# Mutating an antibody Fv against a glutaredoxin-like domain

The target is a glutaredoxin-like domain (DUF836). Its site is a largely helical patch, bordered by loops and strand residues, that mixes aromatic and charged side chains.

Target: MGGMTPLPRMSRKAQAPGRRRPPEERLVTLIGKPGCHLCDDARRIVADVCGRTGAAWEEKDITRDAELHRRYWEQIPVVLVDGEQHDFWRVDAERLRRALGA

Starting Fv: VH: EVQLVQSGAEVKKPGSSVKVSCKASGGSFDEFDISWVRQAPGQGLEWMGVIFFDFGVTDYAQKFQGRVTITADESTSTAYMELSSLRSEDTAVYYCARHPPPGDEGGHGYWGQGTLVTVSS VL: NFMLTQPHSVSESPGKTVTISCTRSSGSIERSSFQWYQQRPGSAPTTVIYRSSFRYSGVPDRFSGSIDSSSNSASLTISGLKTEDEADYYCQSYDYDELTRVFGGGTKLTVL

Computed backbone of the complex, before any changes:
Amino acid sequence: MGGMTPLPRMSRKAQAPGRRRPPEERLVTLIGKPGCHLCDDARRIVADVCGRTGAAWEEKDITRDAELHRRYWEQIPVVLVDGEQHDFWRVDAERLRRALGA
Amino acid sequence: EVQLVQSGAEVKKPGSSVKVSCKASGGSFDEFDISWVRQAPGQGLEWMGVIFFDFGVTDYAQKFQGRVTITADESTSTAYMELSSLRSEDTAVYYCARHPPPGDEGGHGYWGQGTLVTVSS
Amino acid sequence: NFMLTQPHSVSESPGKTVTISCTRSSGSIERSSFQWYQQRPGSAPTTVIYRSSFRYSGVPDRFSGSIDSSSNSASLTISGLKTEDEADYYCQSYDYDELTRVFGGGTKLTVL
Repeated sequence: MGGMTPLPRMSRKAQAPGRRRPPEERLVTLIGKPGCHLCDDARRIVADVCGRTGAAWEEKDITRDAELHRRYWEQIPVVLVDGEQHDFWRVDAERLRRALGA
Repeated sequence: EVQLVQSGAEVKKPGSSVKVSCKASGGSFDEFDISWVRQAPGQGLEWMGVIFFDFGVTDYAQKFQGRVTITADESTSTAYMELSSLRSEDTAVYYCARHPPPGDEGGHGYWGQGTLVTVSS
Repeated sequence: NFMLTQPHSVSESPGKTVTISCTRSSGSIERSSFQWYQQRPGSAPTTVIYRSSFRYSGVPDRFSGSIDSSSNSASLTISGLKTEDEADYYCQSYDYDELTRVFGGGTKLTVL
């Protein structure tokens, strides 16, 4: 019954660091708000790195989500890679690229 | 410029409750996050909790969970902190503090003048 | 679940530079922002530094904040020390796991 009960778990979190998956399977989340100059700078870097590596990215606005506001308002801009905090305030393009496995 | 004005000093009996007010003026209310911090005589600063005004959401320090209630009245730009089941060790100066909005240069964080609450039998 | 440790007191002469440290006991300091507050005797605290290195409005540029990841600490540096700088100084950061604010124990600055 090999197909119904995989011997080890195959989830990204259980078997390998996210760094070994190809960038096109990864997600970068930028958490910020409108009118935030540091957020504008971070957005430019995230967009460039994700465009060059093929990683998907999204942006979330703390002014429209109480839980994001509660959790991140003191630290924005915050960058997550596959839901885990990678960096905040100033995003280093080289560090982000390495985190994506590029 | 934002000013935070707190209610006056109070003398309370053990077992009672106190409700301290903190009125804000001179700023945008749509990013009105207020923390409450206390300072016992001769001691350091101790965070009690925060209200995120635009959402009406609160977080409390675990030490005060179940005894503290933080609320806000948008129409009067006033935050309130109520502490129940008072004990002598709750004698302290209670401050409200407004955090600067994220992303602003220069910052707009302010502290109220403080409210002395004395708990004595 | 971390603590912020500050020296109990520091002293220095007028015109000199003093640095007040704030060491985080566990977890990387790079995940949190730091605030610094000044409290003169009998007065409410006032914000000096927010987001680790930004001066609050009206704060002289001789005040600066920084982070040192190798020592896992934040620092408040006051150059050109003046007698009016004599006060208690508190660092504060956010506990991301517990969603709470953590204050250091405070540092009494004496200007001799």

Every structure and outcome here is a prediction, and none rests on a binding measurement. Numbering is sequential along each chain. Binder residues carry VH or VL, and unprefixed residues belong to the target.

At the start, CDR-H2 lies against the stretch from T63 to W73, CDR-H3 meets K33, W73 and I76, and VL reaches from R70 to W89.

## VH H99->I + VL E30->L

The predicted effect of VH H99->I + VL E30->L is negative. Originally VH H99 in CDR-H3 rests on W73, while VL E30 in CDR-L1 only grazes F88. The variant cannot be placed reliably, so its contacts offer no explanation. The start remains the running best.

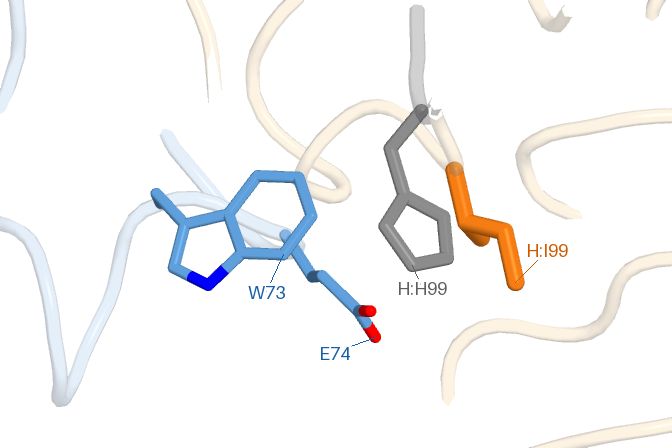
VH H99->I overlaid on the earlier pose near W73 and E74, with the old side chain gray, the new one orange and target residues blue. These views use one predicted model apiece and draw its polar contacts as dashes; a bond that most other predictions lack is treated as absent in the text.

## VL R31->I + VL S52->R

VL R31->I + VL S52->R scores level with the running best and is not kept. The CDR-L1 hydrogen bond to Q75 survives, as it uses the binder's backbone. In CDR-L2, arginine keeps the contact with W89 and adds F88, without evident benefit.

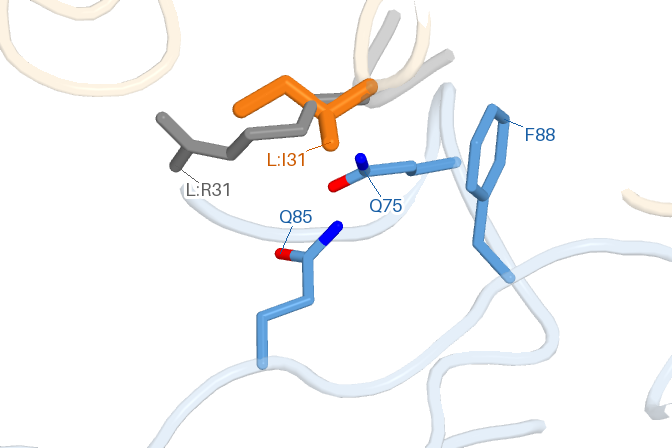
VL R31->I beside Q75, Q85 and F88.

## VH G103->S + VL L99->Y

VH G103->S + VL L99->Y is predicted to be harmless, but no better. The CDR-H3 serine, like glycine, only brushes C36 and H37. The CDR-L3 tyrosine turns faint contact with R70 and R71 into packing and hydrogen-bonds to E67. Loss of the VH E31 salt bridge to K33 may offset this. Neither mutation is kept.

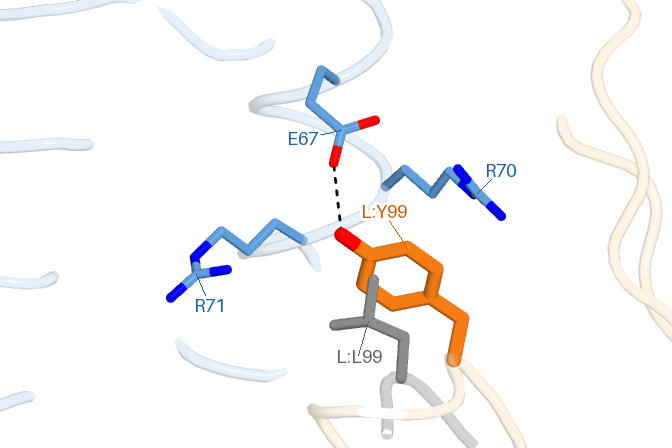
VL L99->Y with E67, R70 and R71.

## VH F55->L + VH D59->G

With VH F55->L + VH D59->G in CDR-H2, the Fv is predicted to bind worse, and the pair is dropped. It removes a ring lying across T63, D65, A66 and H69, and a carboxylate paired with R70. Either loss could matter, but no dependable pose emerges.

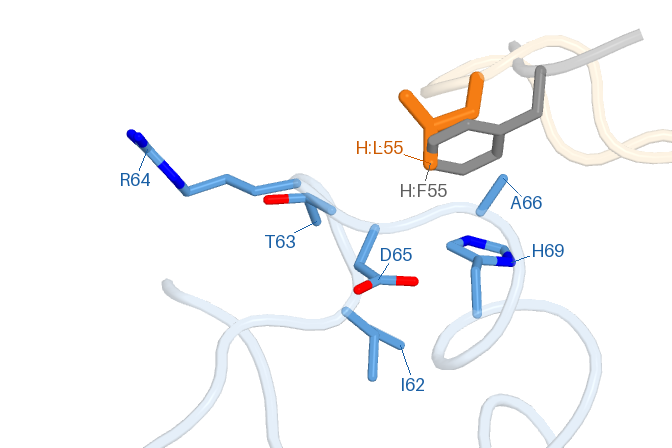
VH F55->L near T63, D65, A66 and H69.

## VH G103->S

Alone, VH G103->S has a neutral predicted effect and is set aside. Marginal contact shifts from C36 and H37 to G35, suggesting that the hydroxyl finds little to hold.

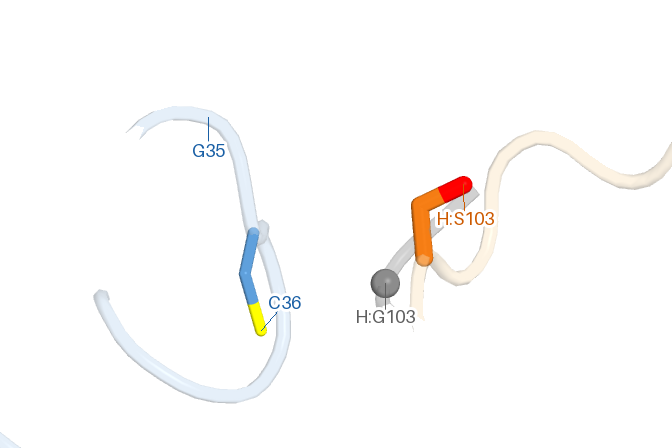
VH G103->S beside G35 and C36.

## VH E31->Q + VH F55->N

VH E31->Q + VH F55->N scores below the running best and is discarded. CDR-H1 loses the charge that pairs with K33, and a small polar amide replaces the ring against A66 and H69. The pose is too uncertain to show which matters more.

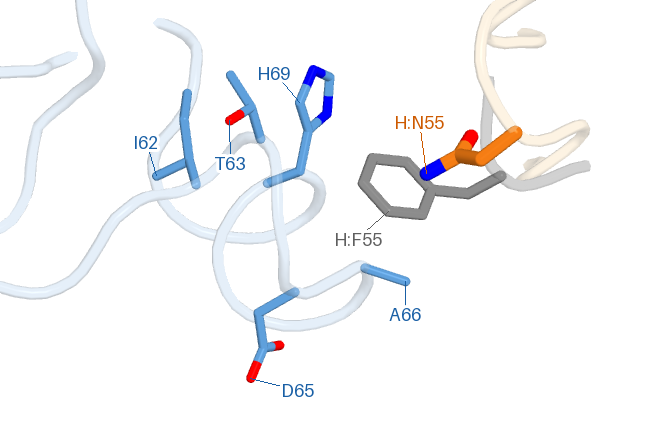
VH F55->N overlaid on the earlier pose near T63, D65, A66 and H69.

## VH P102->G + VL Y96->Q

The modelled interface improves with VH P102->G + VL Y96->Q, which becomes the running best. Both positions give up packing: glycine only skims K33, W73 and I76, while glutamine loses tyrosine's hydrogen bond to Q85 and hardly reaches Q75.

Elsewhere, CDR-H3 gains hydrogen bonds from VH H99 to E74, the VH P100 backbone to W73, and VH D104 to the H37 backbone. These apparently outweigh the losses, which include the VH E31 salt bridge. Glycine may let the loop settle differently, but neither mutation is tested alone.

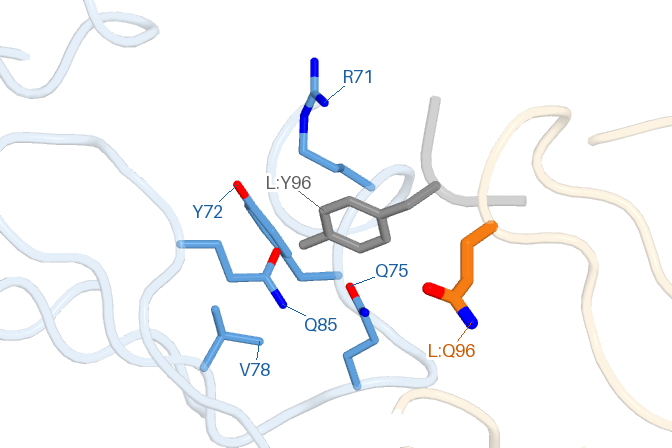
VL Y96->Q among R71, Y72, Q75, V78 and Q85.

## VH E105->Q

VH E105->Q in CDR-H3 is predicted to bind about as well as the running best and is not adopted. The salt bridge to K33 disappears, while VL Y94 and VL Q96 gain contacts around R71. The bridge may be dispensable in this pose, or compensated.

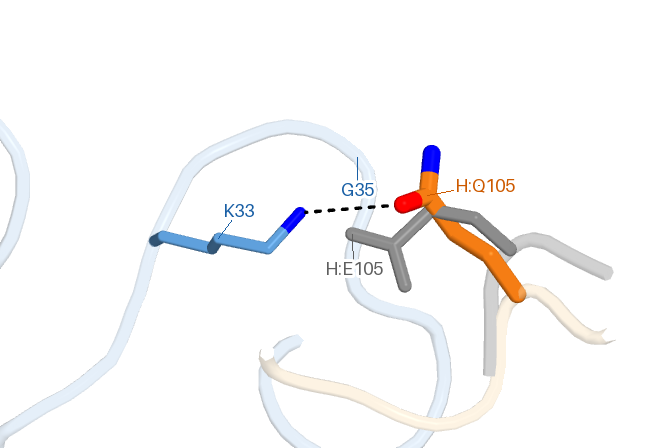
VH E105->Q beside K33 and G35.

## VH D33->V

The predicted effect of VH D33->V in CDR-H1 is strongly positive, and it is carried forward. Aspartate scarcely reaches W73, whereas valine packs against it. A nonpolar side chain probably suits the indole better than a charge that is costly to shield from water.

Nearby, VH F52 regains R70, VH H99 forms a backbone hydrogen bond to W73, and VH P101 meets K33. The links from VH D104 to H37 and VH E105 to K33 are lost.

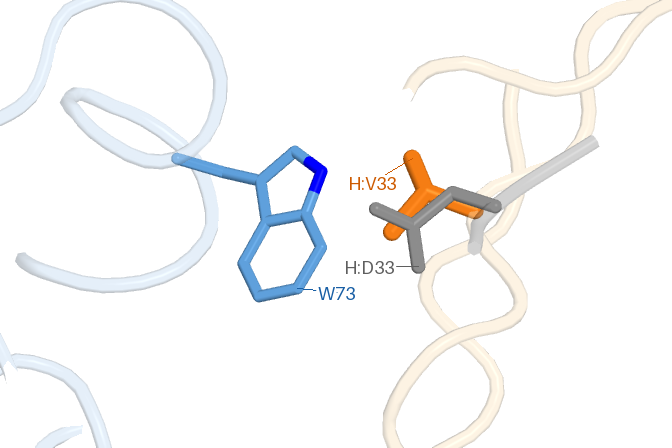
VH D33->V beside W73, with the old binder overlaid on the new pose.

## VH F52->Y + VH D54->I

VH F52->Y + VH D54->I scores about the same as the running best and is left out. Tyrosine keeps H69 and R70 but loses W73, while isoleucine lies against T63 and H69, where aspartate made little contact. These CDR-H2 changes may roughly cancel.

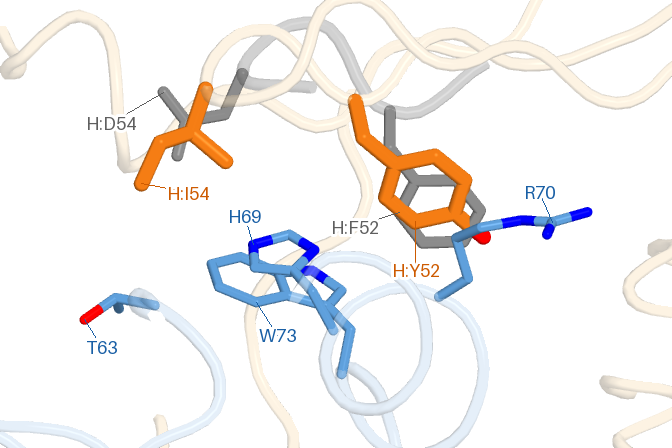
VH F52->Y + VH D54->I with T63, H69, R70 and W73.

## VH H99->Y + VH P101->L

The modelled interface deteriorates sharply with VH H99->Y + VH P101->L, and both are rejected. Histidine's hydrogen bonds to W73 and E74 give way to glancing contact from the larger tyrosine. Leucine still meets K33 and W73, but the VH G102 backbone bond to W89 is gone. Either mutation could be unsettling CDR-H3.

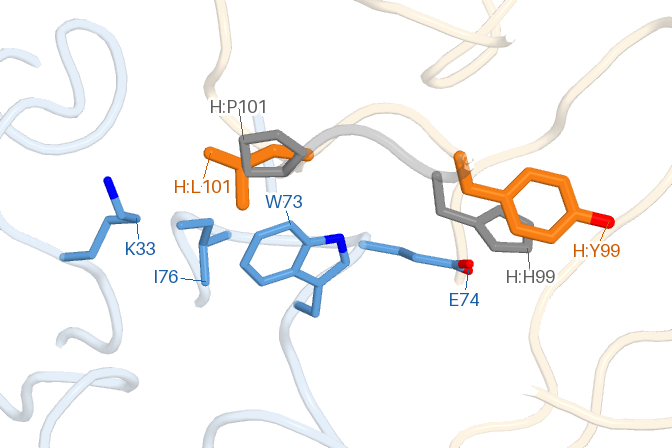
VH H99->Y + VH P101->L near K33, W73, E74 and I76.

## VH P101->L

VH P101->L by itself is predicted to be very harmful and is dropped. Leucine retains K33 and W73 and even adds I76, yet the backbone hydrogen bonds from VH H99 to W73 and VH G102 to W89 vanish. Proline's constrained backbone probably maintains a loop shape that extra packing cannot replace.

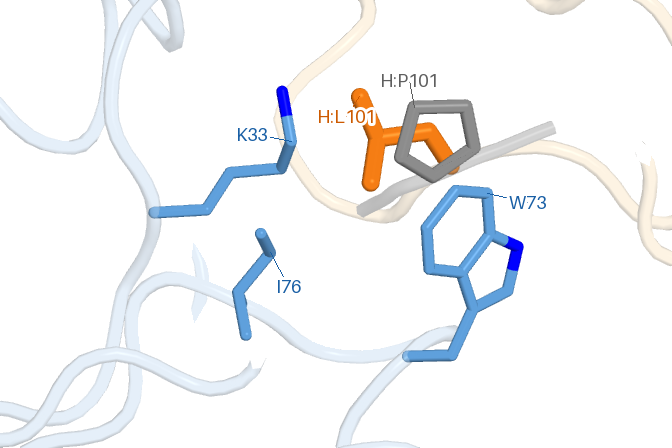
VH P101->L with K33, W73 and I76.

## VH D54->I + VH F55->V

VH D54->I + VH F55->V scores far below the running best and is not kept. Isoleucine stays peripheral here, and valine holds A66 and H69 but misses T63 and D65. Since VH D54->I appeared in a neutral variant, suspicion falls on the valine.

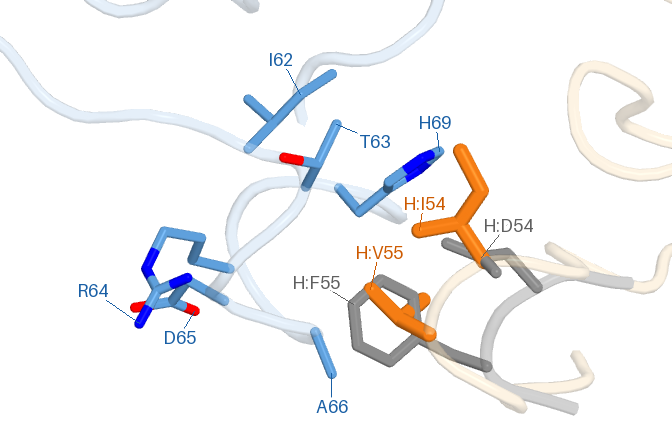
VH D54->I + VH F55->V near T63, D65, A66 and H69.

## VH F55->V

With VH F55->V alone, the Fv is predicted to bind much worse, so the running best stands. Contact with T63 and D65 is again lost, along with CDR-H3 backbone bonds to W73 and W89. Valine seems too short to span the target's helix and adjoining loop.

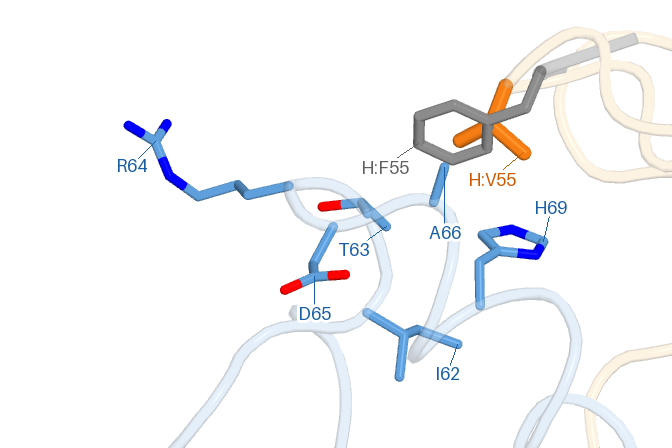
VH F55->V beside T63, D65, A66 and H69.

## VL R101->F

VL R101->F in CDR-L3 is predicted to be harmless, without a gain that would carry it forward. It exchanges a salt bridge to E74 for packing against W73. VH H99 loses its hydrogen bonds, while VH E31 recovers K33 and VH D104 recovers H37, apparently an even trade.

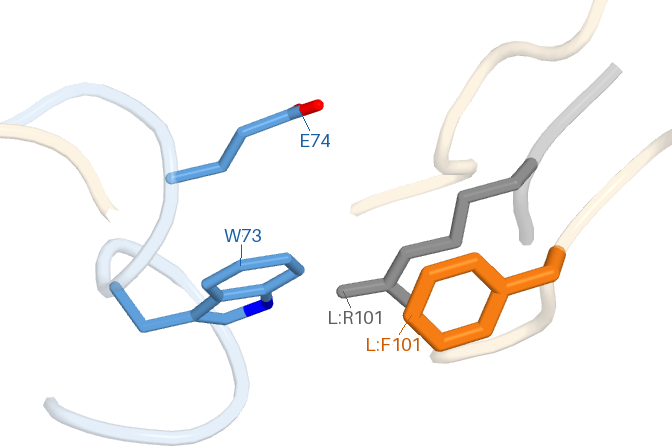
VL R101->F with W73 and E74.

## VH F52->Y + VH F55->V

VH F52->Y + VH F55->V has a negative predicted effect and is discarded. Tyrosine leaves W73 and hydrogen-bonds to the R70 backbone, while valine again reaches only A66 and H69. The new bond may soften the penalty seen with valine alone.

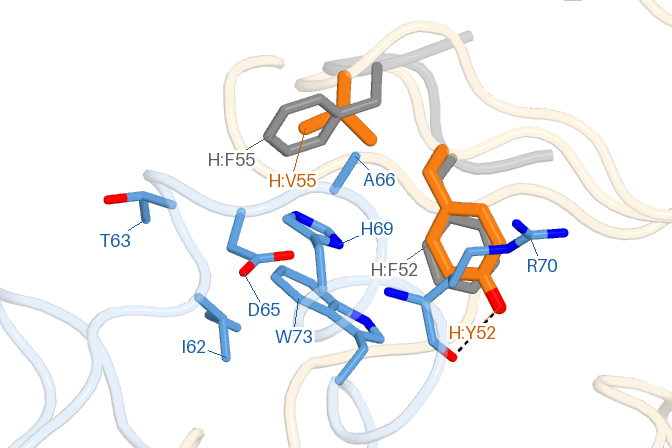
VH F52->Y + VH F55->V among T63, D65, A66, H69, R70 and W73.

## VH F55->I + VL S32->I

With VH F55->I + VL S32->I, the modelled interface deteriorates greatly, and neither is kept. The CDR-L1 position only grazes Q75 and F88 before and after. VH I55, like valine, misses T63 and D65, which makes it the likelier cause, though it is not isolated.

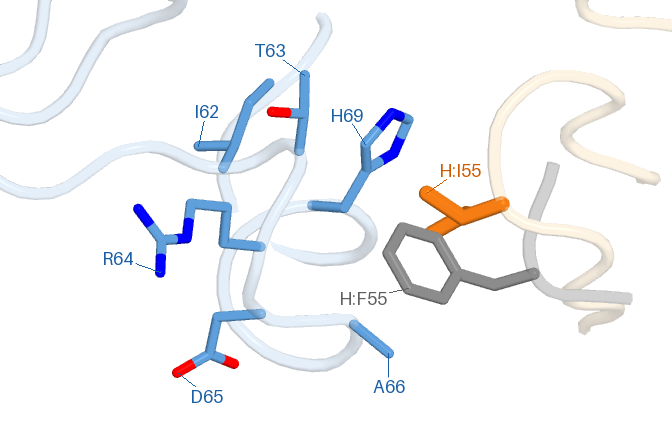
VH F55->I near T63, D65, A66 and H69.

## The resulting design

The overall best carries VH D33->V + VH P102->G + VL Y96->Q. It scores far above the start, and its interface is predicted with moderate confidence.

Final Fv: VH: EVQLVQSGAEVKKPGSSVKVSCKASGGSFDEFVISWVRQAPGQGLEWMGVIFFDFGVTDYAQKFQGRVTITADESTSTAYMELSSLRSEDTAVYYCARHPPGGDEGGHGYWGQGTLVTVSS VL: NFMLTQPHSVSESPGKTVTISCTRSSGSIERSSFQWYQQRPGSAPTTVIYRSSFRYSGVPDRFSGSIDSSSNSASLTISGLKTEDEADYYCQSYDQDELTRVFGGGTKLTVL

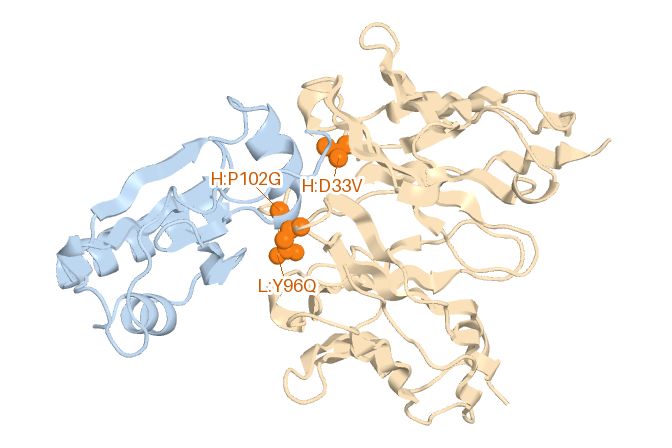
The final complex, with the target pale blue, the binder pale orange and side chains that differ from the start as orange spheres.

## What the predictions favor

The predictions favor nonpolar packing around W73, supplied by VH V33, VH F52 and VH P101. Valine in place of aspartate at VH 33 is the clearest single gain. They also favor a CDR-H3 that offers its backbone to W73, I76 and W89, here with proline at VH 101 and glycine at VH 102, although the glycine's benefit cannot be separated from VL Y96->Q. Leucine at VH 101 is best avoided, and histidine is the safer choice at VH 99, whose replacements score lower but appear only in pairs.

At VH 55, the preference is for an aromatic ring spanning T63, D65, A66 and H69. Every variant with leucine, asparagine, valine or isoleucine there scores below its running best.

VH D59, VH E105 and VL R101 provide salt bridges to R70, R90 and E74, respectively, while VL S33, VL R51 and VL F54 cover F88 and W89. Not every charge appears essential, since VL 101 also accepts phenylalanine. Added contacts at the edges bring no clear predicted gain, so the packing around W73, the shape of CDR-H3 and the ring of VH F55 come first.